The target is a biotin/lipoyl attachment domain-containing protein from an unclassified Candidatus Arthromitus. The binder, a nanobody, meets it along a strand and the neighbouring loops.

Target sequence: MKVYRIKVNGKVYEVEVELVENKDGNLTETPNKESHVPNVIERDKSEGNGENVKAPMQGSILSIKVSKGDRVLKGDTLLVLEAMKMENEILAPVSGMVSDIFVSEGKSVNNEDVLLVIS

Starting nanobody: QVQLVESGGGLVQPGGSLRLSCAASGFTSDYYQWSWVRQAPGEGFEWVSSIYWNGRIRDGDSAKGRFTTSRDDAKNTLYLQMSNLQPEDTGVYYCATLGLSPDLGNYFSWGQGTQVTVSS

Folding the sequences together gives this model.
Amino acid sequence: MKVYRIKVNGKVYEVEVELVENKDGNLTETPNKESHVPNVIERDKSEGNGENVKAPMQGSILSIKVSKGDRVLKGDTLLVLEAMKMENEILAPVSGMVSDIFVSEGKSVNNEDVLLVIS
Amino acid sequence: QVQLVESGGGLVQPGGSLRLSCAASGFTSDYYQWSWVRQAPGEGFEWVSSIYWNGRIRDGDSAKGRFTTSRDDAKNTLYLQMSNLQPEDTGVYYCATLGLSPDLGNYFSWGQGTQVTVSS
């Protein structure tokens, strides 16, 4: 995928976090016409800073199936979260490279904790 | 939003059989894990079985070779075929999913449950 410039409510602009409609709607943003001066590096990764993979519920990390630097495909199992007596396989939401892992086996996590990043 | 509706529960005699269904709607991808979980009156939840997006199935101790989990992807429905039911199998049976959503990433949902009662 080419680099996304920004993602604000589905719109692509030069900066990915400048939200106009998500805030009180006052940021004048505008559009970045500079999308026509494509700098691949500026939009290299789809999310720019990587996709945070978050815990969908409170639980404990039973096992981690990937290491920093591994390339994964959407749907690959990244780790197993034990919650509600179930072993829940946490899957890669996008394809990319595992750039950071913030948890270790045996650690407890809360809902929405960032577990790792795919960029 | 994923919605899950369980059905097929009821009253059966010991040794009897039931087939539970869980109809799902609102899925936005094929990457999801289905599970059956049950809760006996006054008890906590007990995992019954799971089927993963790649077709693998894991059974909990309560299934004991008596329950078979399957899914019909064309109908987005998960099944639990239960046989040789015993009174300790009484409880509310819930269907749960963990799937991928473009907006939410890994997303957990579960239904309202269906009552299974085994008594003579």
């Amino acid at each position: 995928m080419k680099v996304y410039r920004i993602k604000v409510n589905g719109k692509v602009y030069e900066v990915e976090v400048e939200l106009v409609e998500n805030k009180d709607g006052n940021l004048t943003e505008t559009p970045n016409k500079e999308s026509h001066v494509p700098n691949v590096i500026e939009r290299d990764k789809s999310e720019g800073n990587g996709e945070n993979v978050k815990a969908p519920m409170q639980g404990s990390i039973l096992s981690i199936k990937v290491s920093k630097g591994d390339r994964v495909l959407k749907g690959d199992t990244l780790l197993v979260l034990e919650a509600m007596k179930m072993e829940n396989e946490i899957l890669a939401p996008v394809s990319g490279m595992v750039s950071d892992i913030f948890v270790s086996e045996g650690k407890s996590v809360n809902n929405e904790d960032v577990l790792l990043v795919i960029s | 939003q994923v919605q899950l509706v369980e059905s097929g529960g009821g009253l059966v005699q010991p040794g009897g059989s039931l087939r539970l269904s869980c109809a799902a709607s609102g899925f936005t991808s094929d990457y999801y894990q289905w599970s059956w979980v049950r809760q006996a009156p006054g008890e906590g939840f007990e995992w019954v079985s799971s089927i993963y997006w790649n077709g693998r199935i894991r059974d909990g101790d309560s299934a004991k070779g008596r329950f078979t989990t399957s899914r019909d992807d064309a109908k987005n429905t998960l099944y639990l075929q239960m046989s040789n039911l015993q009174p300790e199998d009484t409880g509310v049976y819930y269907c749960a999913t963990l799937g991928l959503s473009p907006d939410l990433g890994n997303y957990f949902s579960w239904g309202q449950g269906t009552q299974v009662t085994v008594s003579s």

The site runs from target Met84 to Pro93, mixing hydrophobic side chains with the acidic Glu87 and Glu89, and includes nearby Pro56, Met57, Gly75 and Thr77. Numbering is sequential along each chain, not an antibody scheme, and every mutation is in the binder. All structures and outcomes here are computed, and none comes from an experiment.

## Position 33

Does glutamine 33 to histidine, in CDR1, help or hurt?

Result: It hurts predicted binding relative to the parent, the best design so far. Gln33 hydrogen-bonds to the backbone of target Glu87 and Glu89, whereas His33 bonds to target Asn88 in a different pose. The ring probably cannot reproduce the amide's fit to the strand.

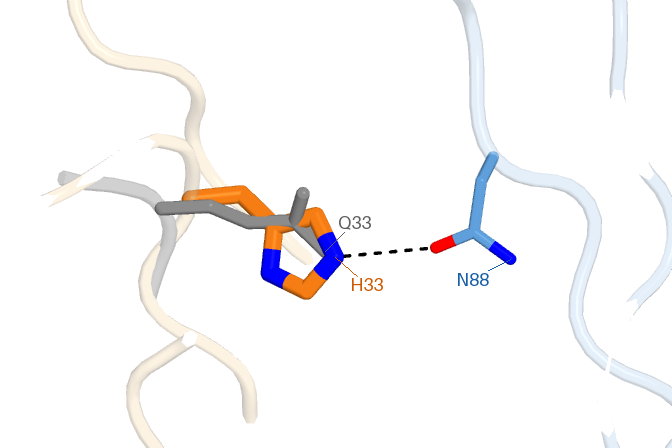
Glutamine 33 to histidine near target Asn88, with the old side chain gray, the new one orange and the target blue. Each close-up shows one of several predicted models, with close polar atoms joined by dashes; the description keeps to bonds found in a majority of the models.

## Positions 53 and 105

Is tryptophan 53 to serine, with glycine 105 to serine, bad news for binding?

Result: Yes, very bad news in the prediction, which cannot place the binder reliably. In the parent, Trp53 of CDR2 bonds to the backbone of target Gly75 and rests against target Leu91, while Gly105 of CDR3 has no steady contact. Losing the large ring may matter, but either mutation could be responsible.

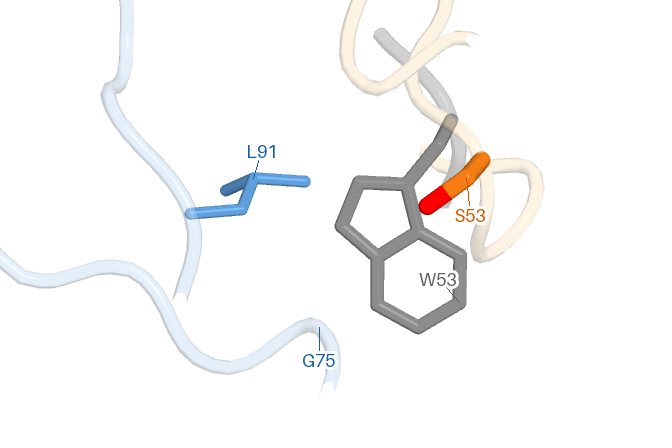
Tryptophan 53 to serine, with target Gly75 and Leu91.

## Positions 33 and 56

Does glutamine 33 to asparagine, with arginine 56 to tyrosine, do anything to binding?

Result: Yes, it greatly weakens predicted binding and leaves the pose uncertain. Asparagine may be too short to reach the target backbone, and tyrosine cannot replace the salt bridge from Arg56 in CDR2 to target Glu89.

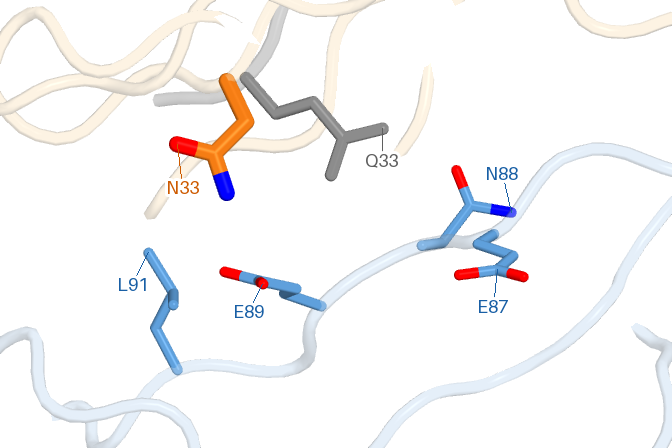
Glutamine 33 to asparagine, with target Glu87, Asn88 and Glu89.

## Positions 98 and 106

Is leucine 98 to valine, with asparagine 106 to phenylalanine, likely to strengthen binding?

Result: No, it is expected to weaken it greatly, and no dependable pose emerges. In the parent's CDR3, Leu98 touches target Pro56 and Asn88, while Asn106 touches target Pro56 and Ile90 and bonds to the Leu91 backbone. Valine has less reach and phenylalanine cannot make that side-chain bond, so both may contribute.

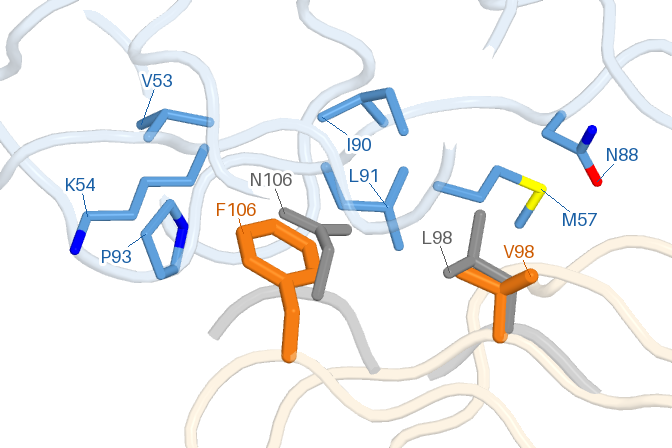
Leucine 98 to valine and asparagine 106 to phenylalanine on the parent's pose, near target Asn88, Ile90 and Leu91.

## Position 56

How would you characterise the impact of arginine 56 to lysine on the bound state?

Result: The modelled complex is destabilised. Lys56 trades the salt bridge with target Glu89 for a hydrogen bond to target Thr77 and contact with Leu91. The pose shifts, and binder Gln33 and Tyr52 each lose a bond to the target backbone. Positive charge alone seems insufficient without arginine's reach and shape.

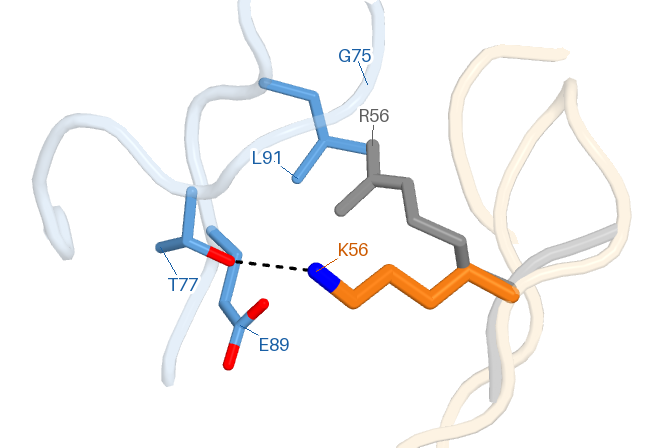
Arginine 56 to lysine, with target Thr77, Glu89 and Leu91.

## Position 58

Does arginine 58 to phenylalanine, in CDR2, help or hurt?

Result: It is predicted to hurt. The salt bridge with target Glu87 gives way to a ring lying against target Glu89, probably a poor exchange on an acidic surface. Binder Tyr52 also loses its bond to the target backbone.

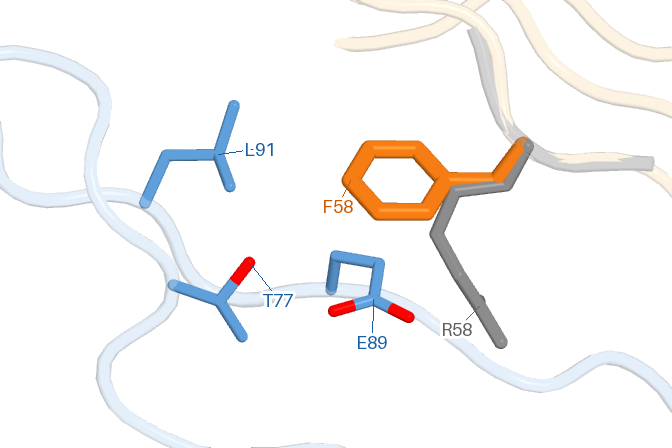
Arginine 58 to phenylalanine, with target Thr77, Glu89 and Leu91.

## Position 108

Is phenylalanine 108 to leucine, in CDR3, bad news?

Result: Yes, computed binding is far worse, with no trustworthy pose. Phe108 nestles among target Met57, Met84 and Met86. Methionines pair well with aromatic rings, and the smaller leucine probably fills this patch poorly.

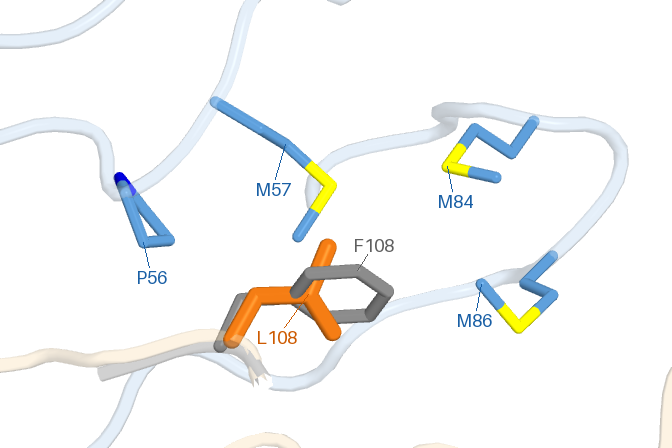
Phenylalanine 108 to leucine on the parent's pose, with target Met57, Met84 and Met86.

## Position 106

Does asparagine 106 to leucine affect binding at all?

Result: Yes, it weakens predicted binding. Leu106 still touches target Pro56 and Ile90, but the bond to the target's Leu91 backbone disappears, as does binder Tyr52's backbone bond. Since the local packing survives, the amide is probably what is missed.

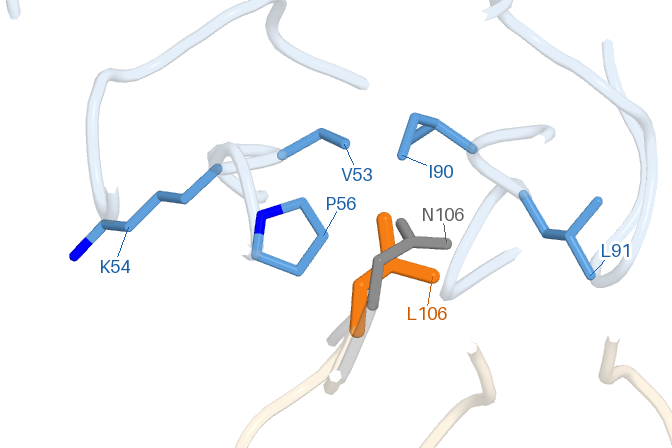
Asparagine 106 to leucine, with target Pro56, Ile90 and Leu91.

## Positions 31 and 35

Is tyrosine 31 to asparagine, with serine 35 to methionine, both in CDR1, likely to strengthen binding?

Result: No, it is expected to weaken it. Asn31 gives up tyrosine's contacts with target Lys74 and Gly75, while Met35 presses against target Met86, which serine only grazes. The pose shifts, costing binder Gln33 its backbone bonds and binder Val37 its contact with that methionine. The two mutations' effects cannot be separated.

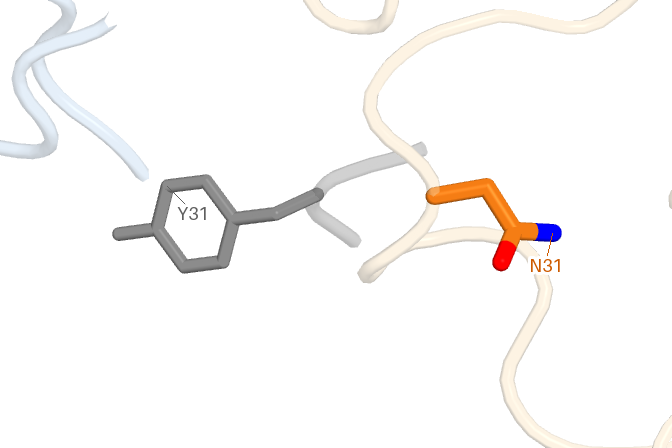
Close-up of tyrosine 31 to asparagine.

## Position 31

What does tyrosine 31 to tryptophan do to the bound state?

Result: It destabilises it in the model. Trp31 finds no steady partner, and the pose moves. Binder Tyr32 gains bonds to the target backbone, but Gln33 swaps its own for one to target Asn88. The gains apparently do not cover the losses.

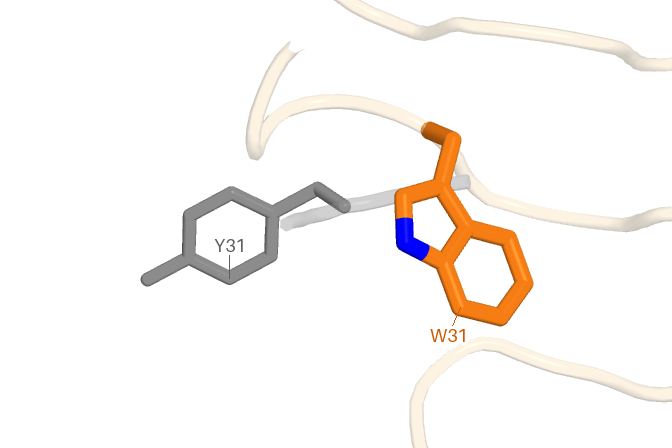
Close-up of tyrosine 31 to tryptophan.

## Position 54

Does asparagine 54 to aspartate, in CDR2, help or hurt?

Result: It helps predicted binding, and this variant becomes the parent. Neither residue holds a steady target contact, and binder Leu100 loses touch with target Lys74. The contacts do not explain the gain.

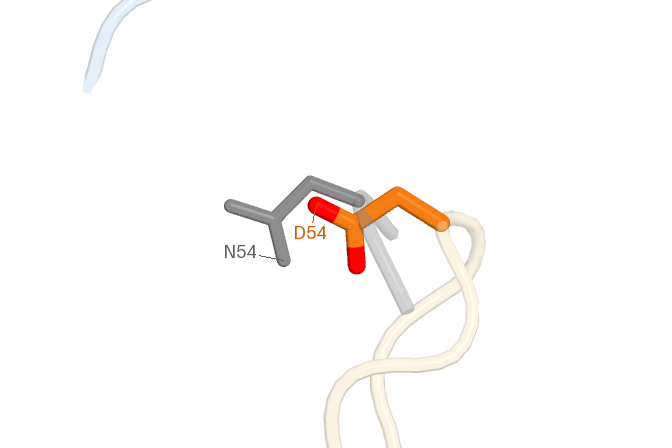
Close-up of asparagine 54 to aspartate.

## Position 98

May I ask whether leucine 98 to arginine is bad news?

Result: Yes, predicted binding falls sharply. Arg98 keeps contact with target Asn88 but leaves Pro56 and bonds to the Glu89 backbone. The pose shifts and binder Gln33 loses its backbone bonds, suggesting that the long, charged side chain competes for the same strand.

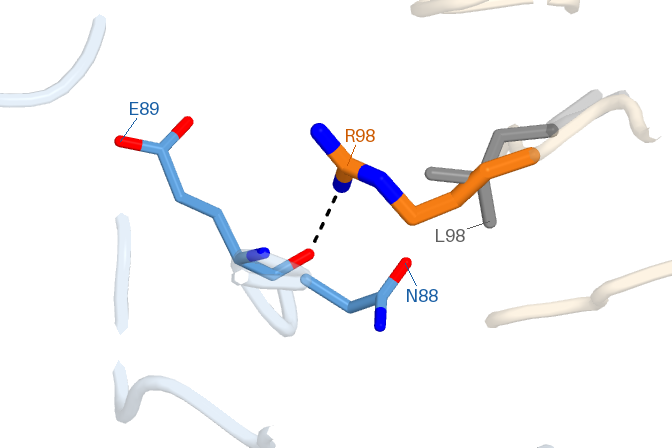
Leucine 98 to arginine, with target Asn88 and Glu89.

## Position 56 again

Does arginine 56 to tyrosine do anything by itself?

Result: Yes, it weakens modelled binding. The salt bridge with target Glu89 disappears, and Tyr56 makes no lasting contact. As with lysine, losing that bridge is the likely cost.

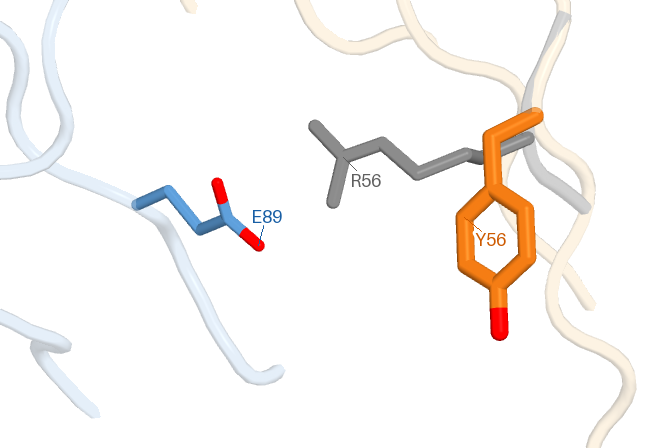
Arginine 56 to tyrosine, with target Glu89.

## Position 53

Is tryptophan 53 to lysine likely to strengthen binding?

Result: Yes, according to the prediction, and Lys53 joins Asp54 in the parent. In the Asp54 design, Trp53 no longer has a steady contact. Lysine hydrogen-bonds to target Thr77 and the Gly75 backbone and lies against target Leu91. A flexible carbon chain with a polar tip plausibly suits this mixed surface.

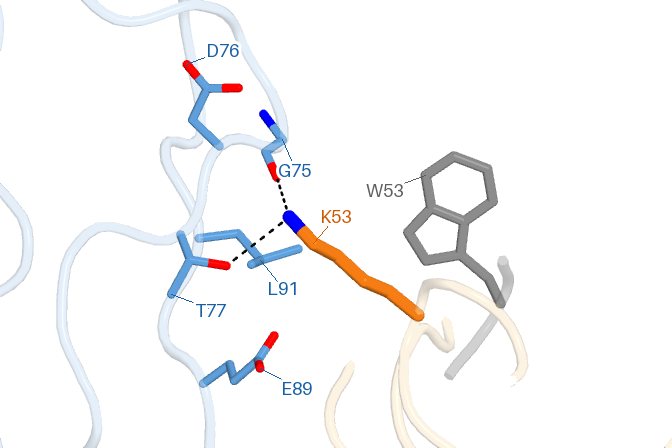
Tryptophan 53 to lysine, with target Gly75, Thr77 and Leu91.

## Positions 53 and 105 again

How does lysine 53 to arginine, with glycine 105 to phenylalanine, affect the bound state?

Result: The computed complex is strongly destabilised. Arg53 keeps none of lysine's contacts, and Phe105 finds no steady partner where glycine brushes target Pro93. Arginine may fit poorly, or CDR3 may need glycine's flexibility; this variant cannot tell us which.

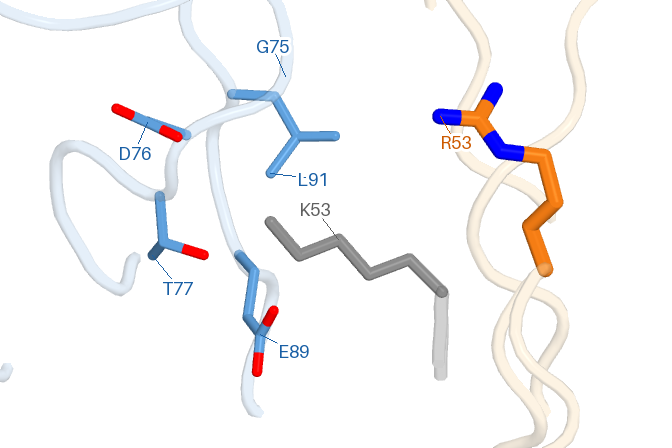
Lysine 53 to arginine, with target Gly75, Thr77 and Leu91.

## Positions 100 and 106

Does leucine 100 to proline, with asparagine 106 to leucine, help or hurt?

Result: It hurts predicted binding badly, leaving the pose unresolved. The parent's Leu100 lies against target Leu91 and Pro93, and proline may distort CDR3 there. Leu106 is already unfavourable alone in the starting design, where it loses a bond to the target backbone.

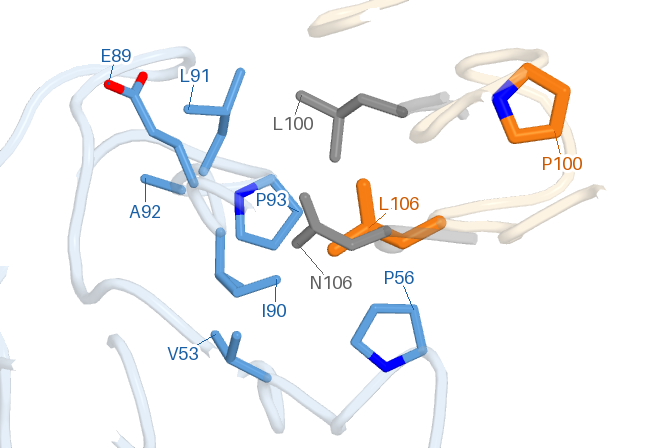
Leucine 100 to proline and asparagine 106 to leucine on the parent's pose, near target Ile90, Leu91 and Pro93.

## Position 106 again

Is asparagine 106 to arginine bad news?

Result: Yes, expected binding is much weaker, and the binder cannot be placed with confidence. Asn106 fits against target Pro56, Ile90 and Leu91 while bonding to the backbone. Arginine is probably too large and too charged for that niche.

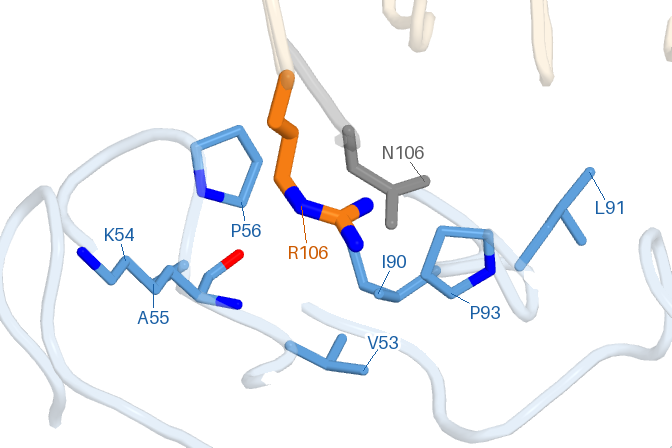
Asparagine 106 to arginine, with target Pro56, Ile90 and Leu91.

## Positions 31 and 104

Does tyrosine 31 to isoleucine, with leucine 104 to arginine in CDR3, do anything to binding?

Result: Yes, it strengthens predicted binding, and both mutations are kept. In this parent, neither Tyr31 nor Leu104 steadily touches the target, and neither replacement does. The pose shifts and binder Ala96 gains contact with target Met86, but that hardly explains the improvement, and neither mutation can be credited alone.

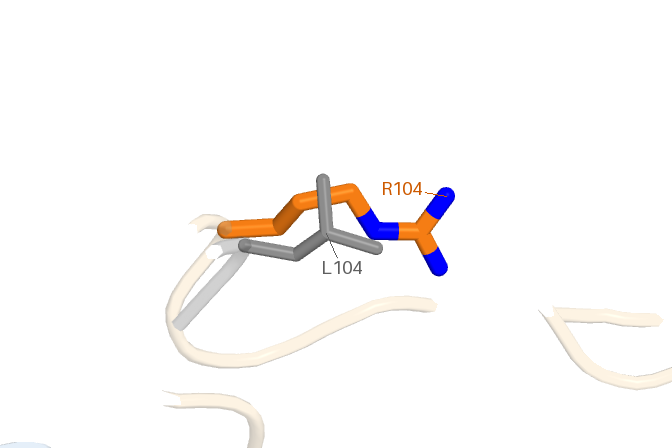
Close-up of leucine 104 to arginine.

## What does this target want?

The best design overall: QVQLVESGGGLVQPGGSLRLSCAASGFTSDIYQWSWVRQAPGEGFEWVSSIYKDGRIRDGDSAKGRFTTSRDDAKNTLYLQMSNLQPEDTGVYYCATLGLSPDRGNYFSWGQGTQVTVSS

It carries Ile31, Lys53, Asp54 and Arg104, and is predicted to bind far better than the start, with a confidently modelled interface.

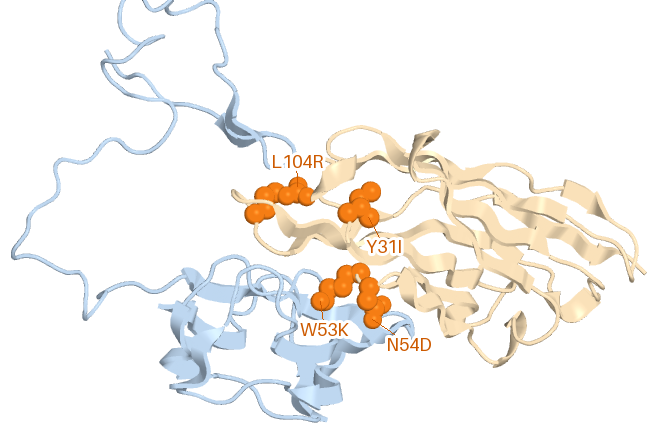
The final complex, with the target pale blue, the binder pale orange and the mutated side chains as orange spheres.

The predictions favour a binder that hydrogen-bonds to the target's backbone at Glu87, Glu89 and Leu91. Binder Gln33 and Asn106 do this with their amides, supported by Tyr32 and Tyr52. Arginines at binder positions 56 and 58 pair with target Glu89 and Glu87, respectively.

They also favour hydrophobic cover for the target's methionines, from the binder's aromatic Phe108 together with Ala96 and framework Val37, Phe45, Trp47 and Trp110. Binder Leu98 and Leu100 cover the target's prolines. Lysine suits binder position 53, although in the final pose it retains only its contact with target Leu91.

The predictions argue against replacing those amides, breaking either salt bridge, shrinking Phe108, or putting arginine at 98 or 106. The predicted gains all come from positions with no steady contact in their parent, so the favoured approach is to preserve the central contacts and vary the edges.